# Designing a minibinder against ribosomal protein S18-alanine N-acetyltransferase

The binder covers a patch of strands and loops on ribosomal protein S18-alanine N-acetyltransferase, where a tryptophan and several aliphatic side chains lie beside two glutamates.

Target sequence: MALNNVNLGYTREFTKRDLNQVMEIAESSFSEYYSNGLIMDLHKSWPQAFRVYVFGDRIIGFIVGSKVNSEEARVLLLAVDENYRGMGIGRLLLDEFLQLCLRENIISVRLEVRTDNDRAISFYKKLGFVITARMKAYYSDSSDAFTMWKVI

Starting 90-residue minibinder: MIEIPKPETLKAEDPNIKVYDLEAPLEDGSKLVLAQMRKRDSSGKSTSKFRVRNVKPDGSVEKLADSDSGDSTVEVEDDEDTVRIRIRKK

The predicted pose of the binder on its target:
């Protein structure tokens, strides 16, 4: 028995029971509001792409995506509990999303990120994403977004 | 060789990076789909990551080229009016 690994978290598909914890992470991580209904609709549209990172009985992070078309996908939300950042959880969630994309014959992925979010921009650049556009007043508070894109 | 008239172009912010996200219909009713990123380092050396797929009318997908396999190269030539795609086997 590998007891030294029993405290490591694991990933799985989101379920309805996770909703409140996912909403808490989203509220603390994003300036945009995401209703319970919207989150459940995103899960319904592509369930395999909505993954959570679990440690004990806690949700520590999550990712959700959508398909742009049959060959391109989009990361819609990726967030990790602030007390657990720097532990590779965001990368693990993104890597699993990219592996799902590869299995479904998707060859590229895009996302949007606030232009002032240097931490997220650096994170995505290290994982091979590049900035391809700046969208003016993209967010509800009129702040700009970068579009980032990757060949997977 | 495939030519695409005046496609909507994707541009990387970094001038040392060229990106292509393209699709083109083929004569047999399928379509070619290409994603490529080329990066030029400070020494002038270029690297490229690419995926090229043929999407059949029934939705099935054939791999035409992948940079990871090392058995092919993909050249994209940008003109004012057209984009030309050449896939070469090594």
């Amino acid at each position: 028995m590998a007891l030294n690994n029993v405290n490591l978290g694991y990933t799985r598909e989101f379920t309805k029971r996770d909703l409140n914890q996912v909403m808490e992470i989203a509220e603390s991580s994003f300036s945009e509001y995401y209703s319970n209904g919207l989150i459940m609709d995103l899960h319904k549209s592509w369930p395999q792409a909505f993954r959570v990172y679990v440690f004990g009985d806690r949700i520590i992070g999550f990712i959700v995506g959508s398909k742009v078309n049959s060959e391109e996908a989009r990361v819609l939300l990726l967030a990790v509990d602030e007390n657990y950042r720097g532990m590779g959880i965001g990368r693990l969630l993104l890597d699993e999303f990219l592996q799902l994309c590869l299995r479904e014959n998707i060859i590229s992925v895009r996302l949007e990120v606030r232009t002032d979010n240097d931490r997220a921009i650096s994170f995505y650049k290290k994982l091979g994403f590049v900035i391809t556009a700046r969208m003016k007043a993209y967010y509800s508070d009129s702040s700009d977004a970068f579009t980032m894109w990757k060949v997977i | 060789m495939i030519e695409i008239p005046k496609p909507e172009t994707l541009k990387a912010e970094d001038p040392n990076i060229k990106v292509y996200d393209l699709e083109a219909p083929l004569e047999d009713g399928s379509k070619l789909v290409l994603a490529q990123m080329r990066k030029r380092d400070s020494s002038g050396k270029s690297t490229s990551k690419f995926r090229v797929r043929n999407v059949k009318p029934d939705g099935s997908v054939e791999k035409l080229a992948d940079s990871d396999s090392g058995d092919s190269t993909v050249e994209v030539e940008d003109d004012e009016d057209t984009v030309r795609i050449r896939i070469r086997k090594k």

Every structure and outcome here is a computed prediction, not a laboratory measurement. Each variant is built from and compared with the reference, the best design so far. Residues belong to the binder unless marked as the target's.

## E13S, E23Y, Q36K, V55R

Problem: Are these mutations predicted to harm or help the complex?

Solution: Harm it. Arg55 gains a salt bridge to target Glu71 and hydrogen bonds to target Ser70. However, the short Ser13 keeps only its backbone hydrogen bond to target Ile131, losing the packing, and Tyr23 finds no lasting partner.

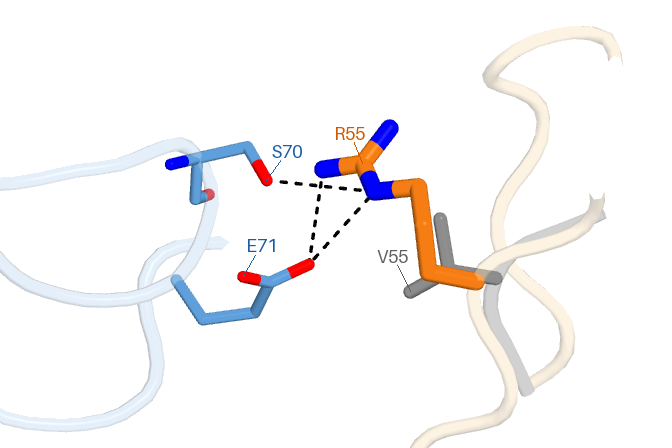
V55R near target Ser70 and Glu71, with the old side chain gray, the new one orange and target residues blue. Only one of the repeated predictions is pictured each time, with dashes for its possible hydrogen bonds; a bond that most other predictions lack is treated as absent in the text.

## D21T, Q36V

Problem: Would this pair be expected to raise or lower binding?

Solution: Most likely lower it sharply. Asp21 lies against target Trp149, while Gln36 only grazes the surface. Threonine removes a negative charge near target Glu72, yet the variant cannot be reliably placed, so contacts offer no explanation.

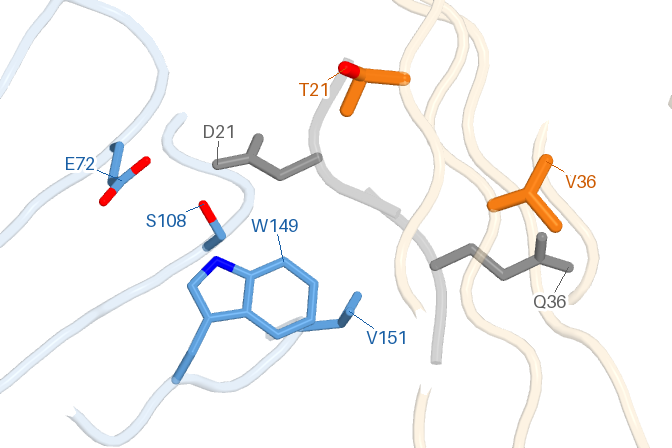
D21T and Q36V overlaid on the reference pose, near target Glu72 and Trp149.

## V19L, V33A

Problem: Where is this variant predicted to land relative to the reference?

Solution: Far below it, with no dependable binding position. In the reference, Val19 meets target Trp149, and Val33 meets target Glu71 and Ile107. Leucine may crowd the tryptophan, but neither mutation is tested alone.

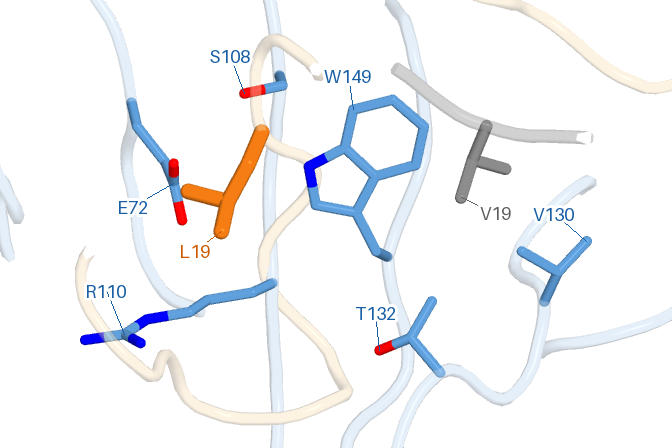
V19L overlaid on the reference pose, near target Val130, Thr132 and Trp149.

## K11S, I17F

Problem: Do these mutations harm or help the modelled complex?

Solution: They harm it greatly, leaving its arrangement uncertain. Lys11 has little contact to lose, whereas Ile17 rests on target Val130, where a rigid phenyl ring may not fit.

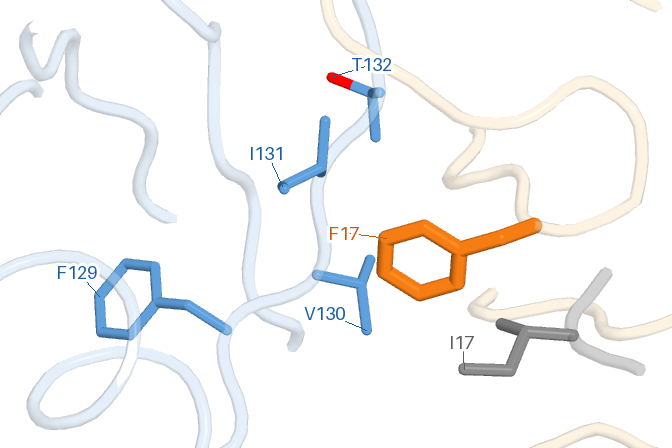
I17F overlaid on the reference pose, near target Val130 and Ile131.

## L10H, A12F, K49I, R51K

Problem: Should these mutations raise or lower predicted binding?

Solution: Lower it greatly, with no convincing pose. Leu10 originally covers target Thr132 and Trp149, while Lys49 and Arg51 hold the target's chain end, Arg51 hydrogen-bonding to the backbone of target Ile152. Disturbing both regions may be too much.

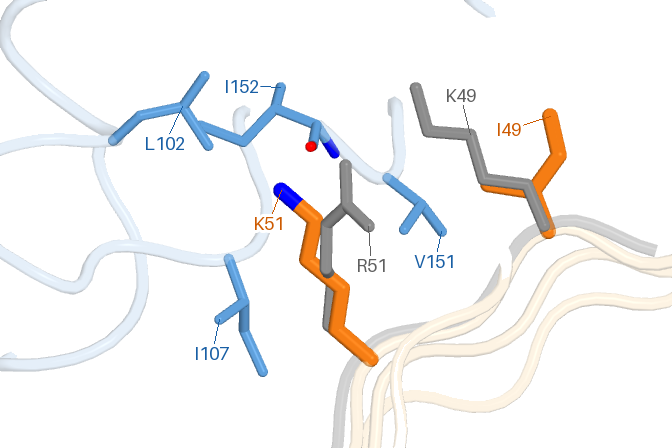
R51K and K49I overlaid on the reference pose, near target Ile107, Val151 and Ile152.

## D21Q, E23R, V33A, D79E

Problem: Where does the prediction place this variant against the reference?

Solution: Above it, and it becomes the reference. Asp21 and Glu23, on the second strand, had faced like charges at target Glu72 and Glu71, respectively. Neutral Gln21 now hydrogen-bonds to target Glu72 and Ser108 while still touching target Trp149, and Arg23 brings positive charge, though little contact.

Relieved repulsion plausibly contributes, but no mutation is isolated. Ala33 gives up contact with target Ile107, and Glu79 stays off the interface.

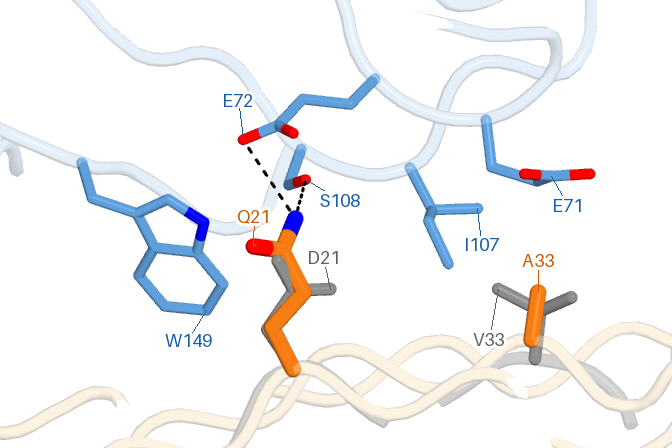
D21Q and V33A near target Glu71, Glu72, Ser108 and Trp149.

## Q36Y, S48A

Problem: Is this pair predicted to be harmful or helpful?

Solution: Helpful, and both are carried forward. Tyr36, like glutamine, only brushes target Trp149 and Val151, and position 48 makes no lasting contact, so the benefit may be indirect. Arg51 gains packing against target Leu102, while Lys49 loses target Ile152 and Val55 eases off target Glu71.

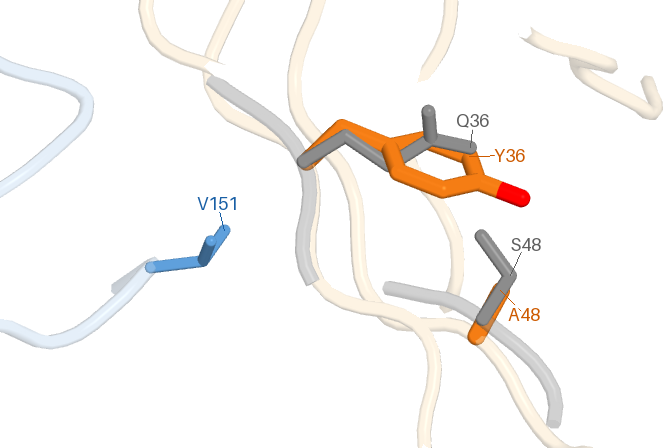
Q36Y and S48A shown with target Val151.

## E13I, A33L, L34F, F50L

Problem: Would these mutations be expected to strengthen or weaken binding?

Solution: Most likely weaken it greatly. Ile13 touches target Ile131 and Phe146 but loses the backbone hydrogen bond to the former, and Arg51 leaves target Leu102. Leu33, Phe34 and Leu50 gain no partners. Extra hydrophobic contact apparently cannot compensate.

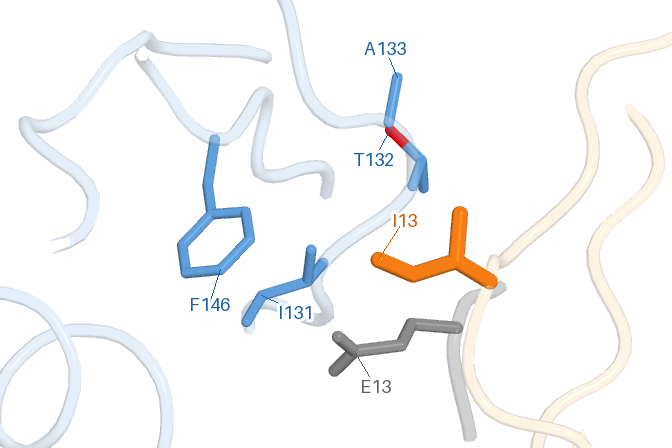
E13I near target Ile131 and Phe146.

## K31I, A35V, K49Q, V55L

Problem: Where is this variant expected to land relative to the reference?

Solution: Below it. Uncharged Ile31 forfeits the salt bridge to target Glu71, and Leu55 packing there is probably a poor substitute. Val35 and Gln49 keep their predecessors' partners, while Arg51 trades target Leu102 for target Val151.

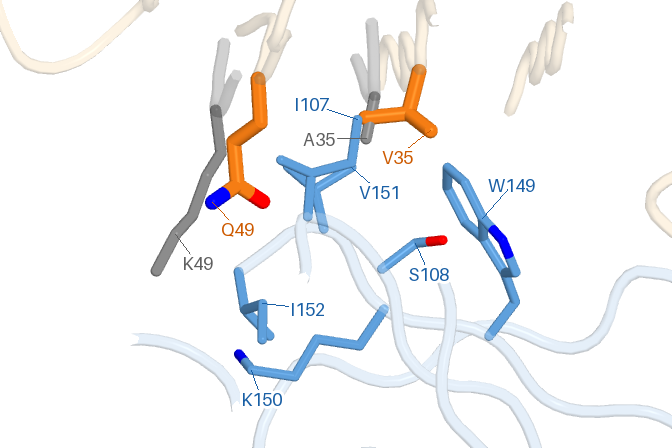
A35V and K49Q near target Ile107, Trp149 and Val151.

## A35L, R53H

Problem: Does this pair harm or help the computed complex?

Solution: It does severe harm, and no reliable pose emerges. Ala35, on the third strand, nestles among target Ile107, Trp149 and Val151, probably leaving too little room for leucine. Replacing Arg53, which leans on target Ile107, may also matter.

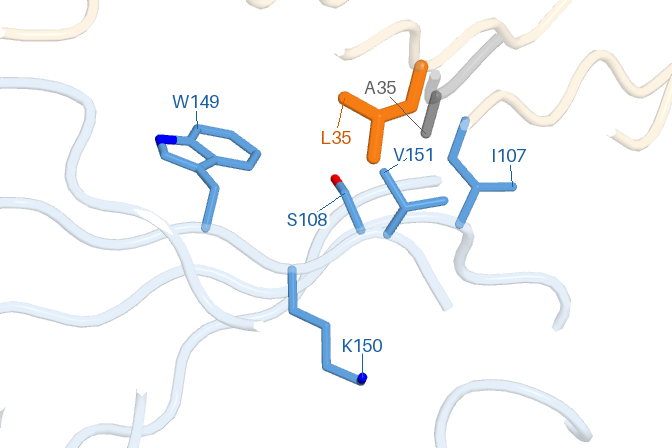
A35L overlaid on the reference pose, near target Ile107, Trp149 and Val151.

## E13Q, K31R

Problem: Should this pair raise or lower predicted binding?

Solution: Raise it, and both join the reference. Gln13 preserves the backbone hydrogen bond and packing with target Ile131, and Arg31 preserves the salt bridge to target Glu71. Arginine's broad charged group may suit glutamate better, but the unchanged contacts do not explain the gain.

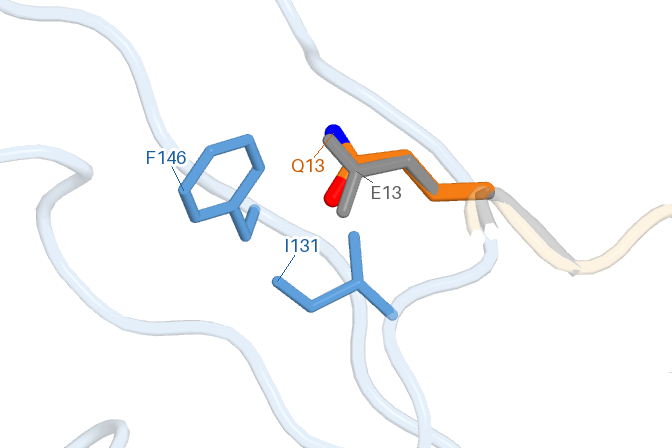
E13Q near target Ile131 and Phe146.

## L10F, A12L

Problem: Where does this variant stand against the reference in the prediction?

Solution: Below it. Phe10 loses leucine's packing against target Thr132 and Trp149, and Leu12 merely skims target Arg134. Gln13 also loses its backbone bond to target Ile131, suggesting that the added bulk displaces the loop.

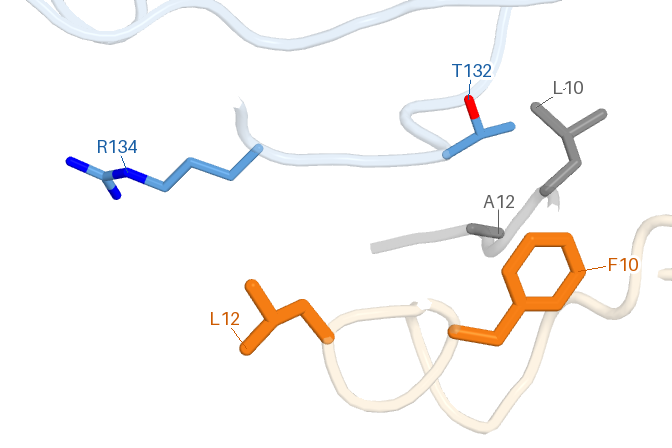
L10F and A12L near target Thr132 and Arg134, with the old binder overlaid on the new pose.

## V19F, R23Y, R31K, M37F

Problem: Are these mutations expected to be harmful or helpful?

Solution: Very harmful, leaving the binder's placement unresolved. In the current reference, Arg23 and Arg31 both form salt bridges with target Glu71, which tyrosine cannot do. Phe19 and Phe37 may also crowd target Trp149.

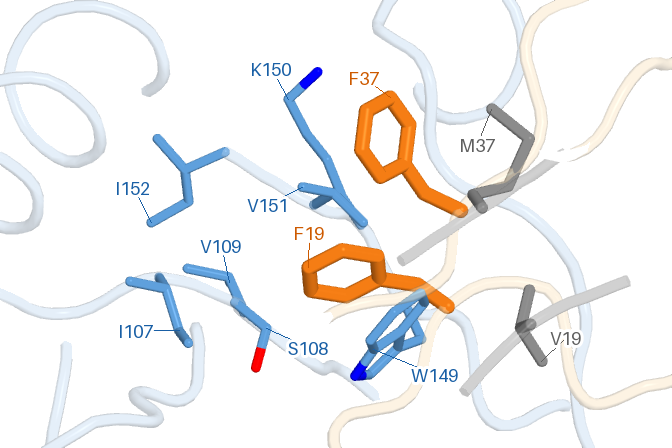
V19F and M37F overlaid on the reference pose, near target Trp149 and Val151.

## K11D, I17L, F50Y, V61N

Problem: Would predicted binding rise or fall with these mutations?

Solution: Fall, most likely. Asp11 gains a backbone hydrogen bond to target Thr132, but Gln13 loses both its bond and its packing with target Ile131, perhaps a poor trade. The other mutated positions keep their partners, while Arg51 loses target Leu102.

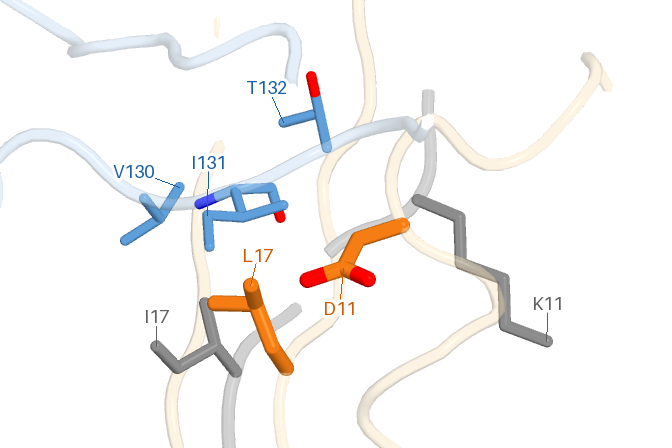
K11D and I17L near target Val130, Ile131 and Thr132.

## T9P, Q13E

Problem: Where is this pair predicted to land relative to the reference?

Solution: On par, so the reference stays. Position 9 remains off the interface, and Glu13 holds target Ile131 as glutamine does. This hints that K31R drove the earlier gain, though Pro9 clouds the comparison.

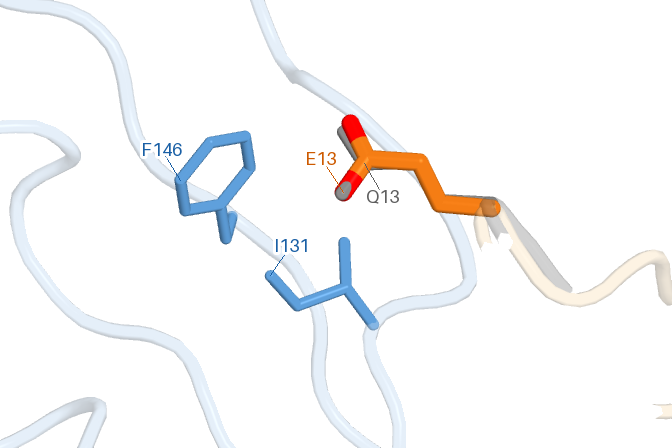
Q13E near target Ile131 and Phe146.

## L10P, Q21A

Problem: Is this pair harmful or helpful to the modelled complex?

Solution: Harmful. Ala21 still touches target Trp149, but its methyl group cannot hydrogen-bond to target Glu72 and Ser108. Pro10 exchanges target Thr132 and Trp149 for target Ala133, and Gln13 loses its backbone bond. Either site could be responsible.

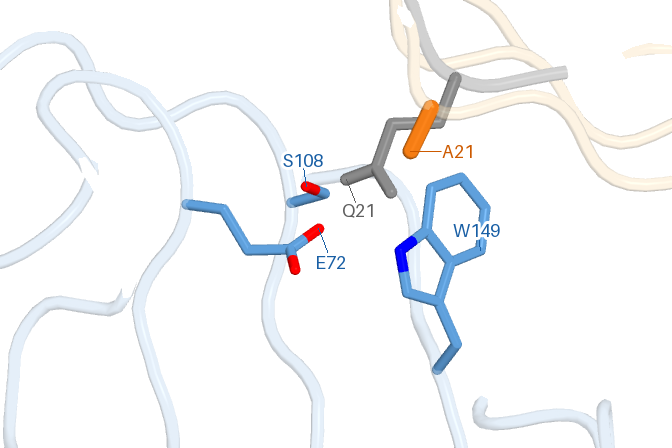
Q21A near target Glu72, Ser108 and Trp149.

## A35V, K63N

Problem: Would these mutations be expected to raise or lower binding?

Solution: Most likely lower it greatly. Val35 keeps alanine's three hydrophobic partners, and Asn63 loses only a faint contact with target Asn105. Arg31 gains a hydrogen bond to target Ser70, while Arg51 leaves target Leu102. These shifts hardly explain the drop, but crowding would fit all three variants that enlarge Ala35.

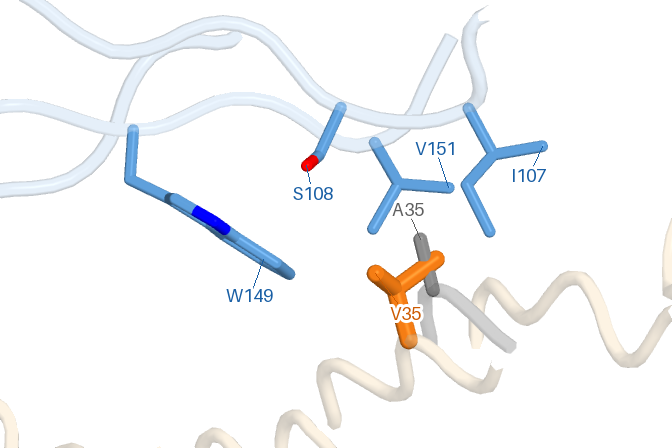
A35V near target Ile107, Trp149 and Val151.

## K11D, K49V

Problem: Where does the prediction put this variant relative to the reference?

Solution: Far below it, without a trustworthy pose. Lys49 lies along target Val151, which the shorter valine may not reach. Asp11 permits a defined pose in an earlier variant, so suspicion leans toward Val49 or the combination.

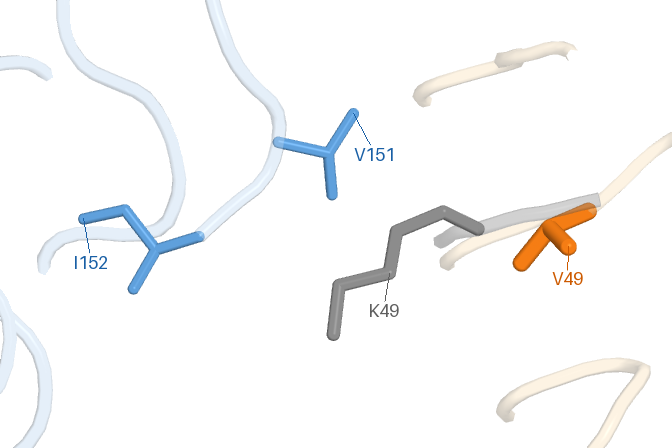
K49V overlaid on the reference pose, near target Val151 and Ile152.

## What this target wants

The best design carries E13Q, D21Q, E23R, K31R, V33A, Q36Y, S48A and D79E. It is predicted to be far better than the start, with a confidently modelled interface.

Final sequence: MIEIPKPETLKAQDPNIKVYQLRAPLEDGSRLALAYMRKRDSSGKSTAKFRVRNVKPDGSVEKLADSDSGDSTVEVEDEEDTVRIRIRKK

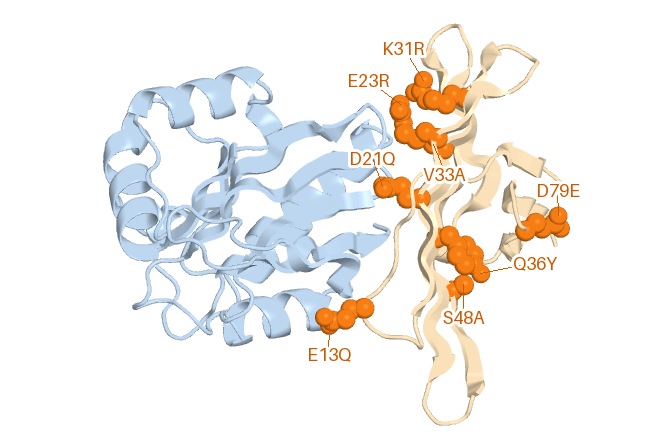
The final complex, with the target pale blue, the binder pale orange and side chains that differ from the start as orange spheres.

Near the target's glutamates, the predictions favor positive or neutral polar partners: Arg23 and Arg31 for target Glu71, and Gln21 for target Glu72 and Ser108. On the hydrophobic strands they favor modest aliphatic side chains, with Leu10, Val19 and little Ala35 around target Trp149, and Ile17 on target Val130.

At the edges, they favor glutamine or glutamate at position 13, backbone-bonded to target Ile131, and long side chains on the fourth strand: Lys49 against target Val151, Arg53 against target Ile107, and Arg51 spanning target Leu102, Ile107 and Ile152.

They argue against acids facing the glutamates, extra bulk at positions 19 and 35, and changes that dislodge the loop from Leu10 to Gln13. Since every variant combines mutations, these preferences for single positions remain inferences.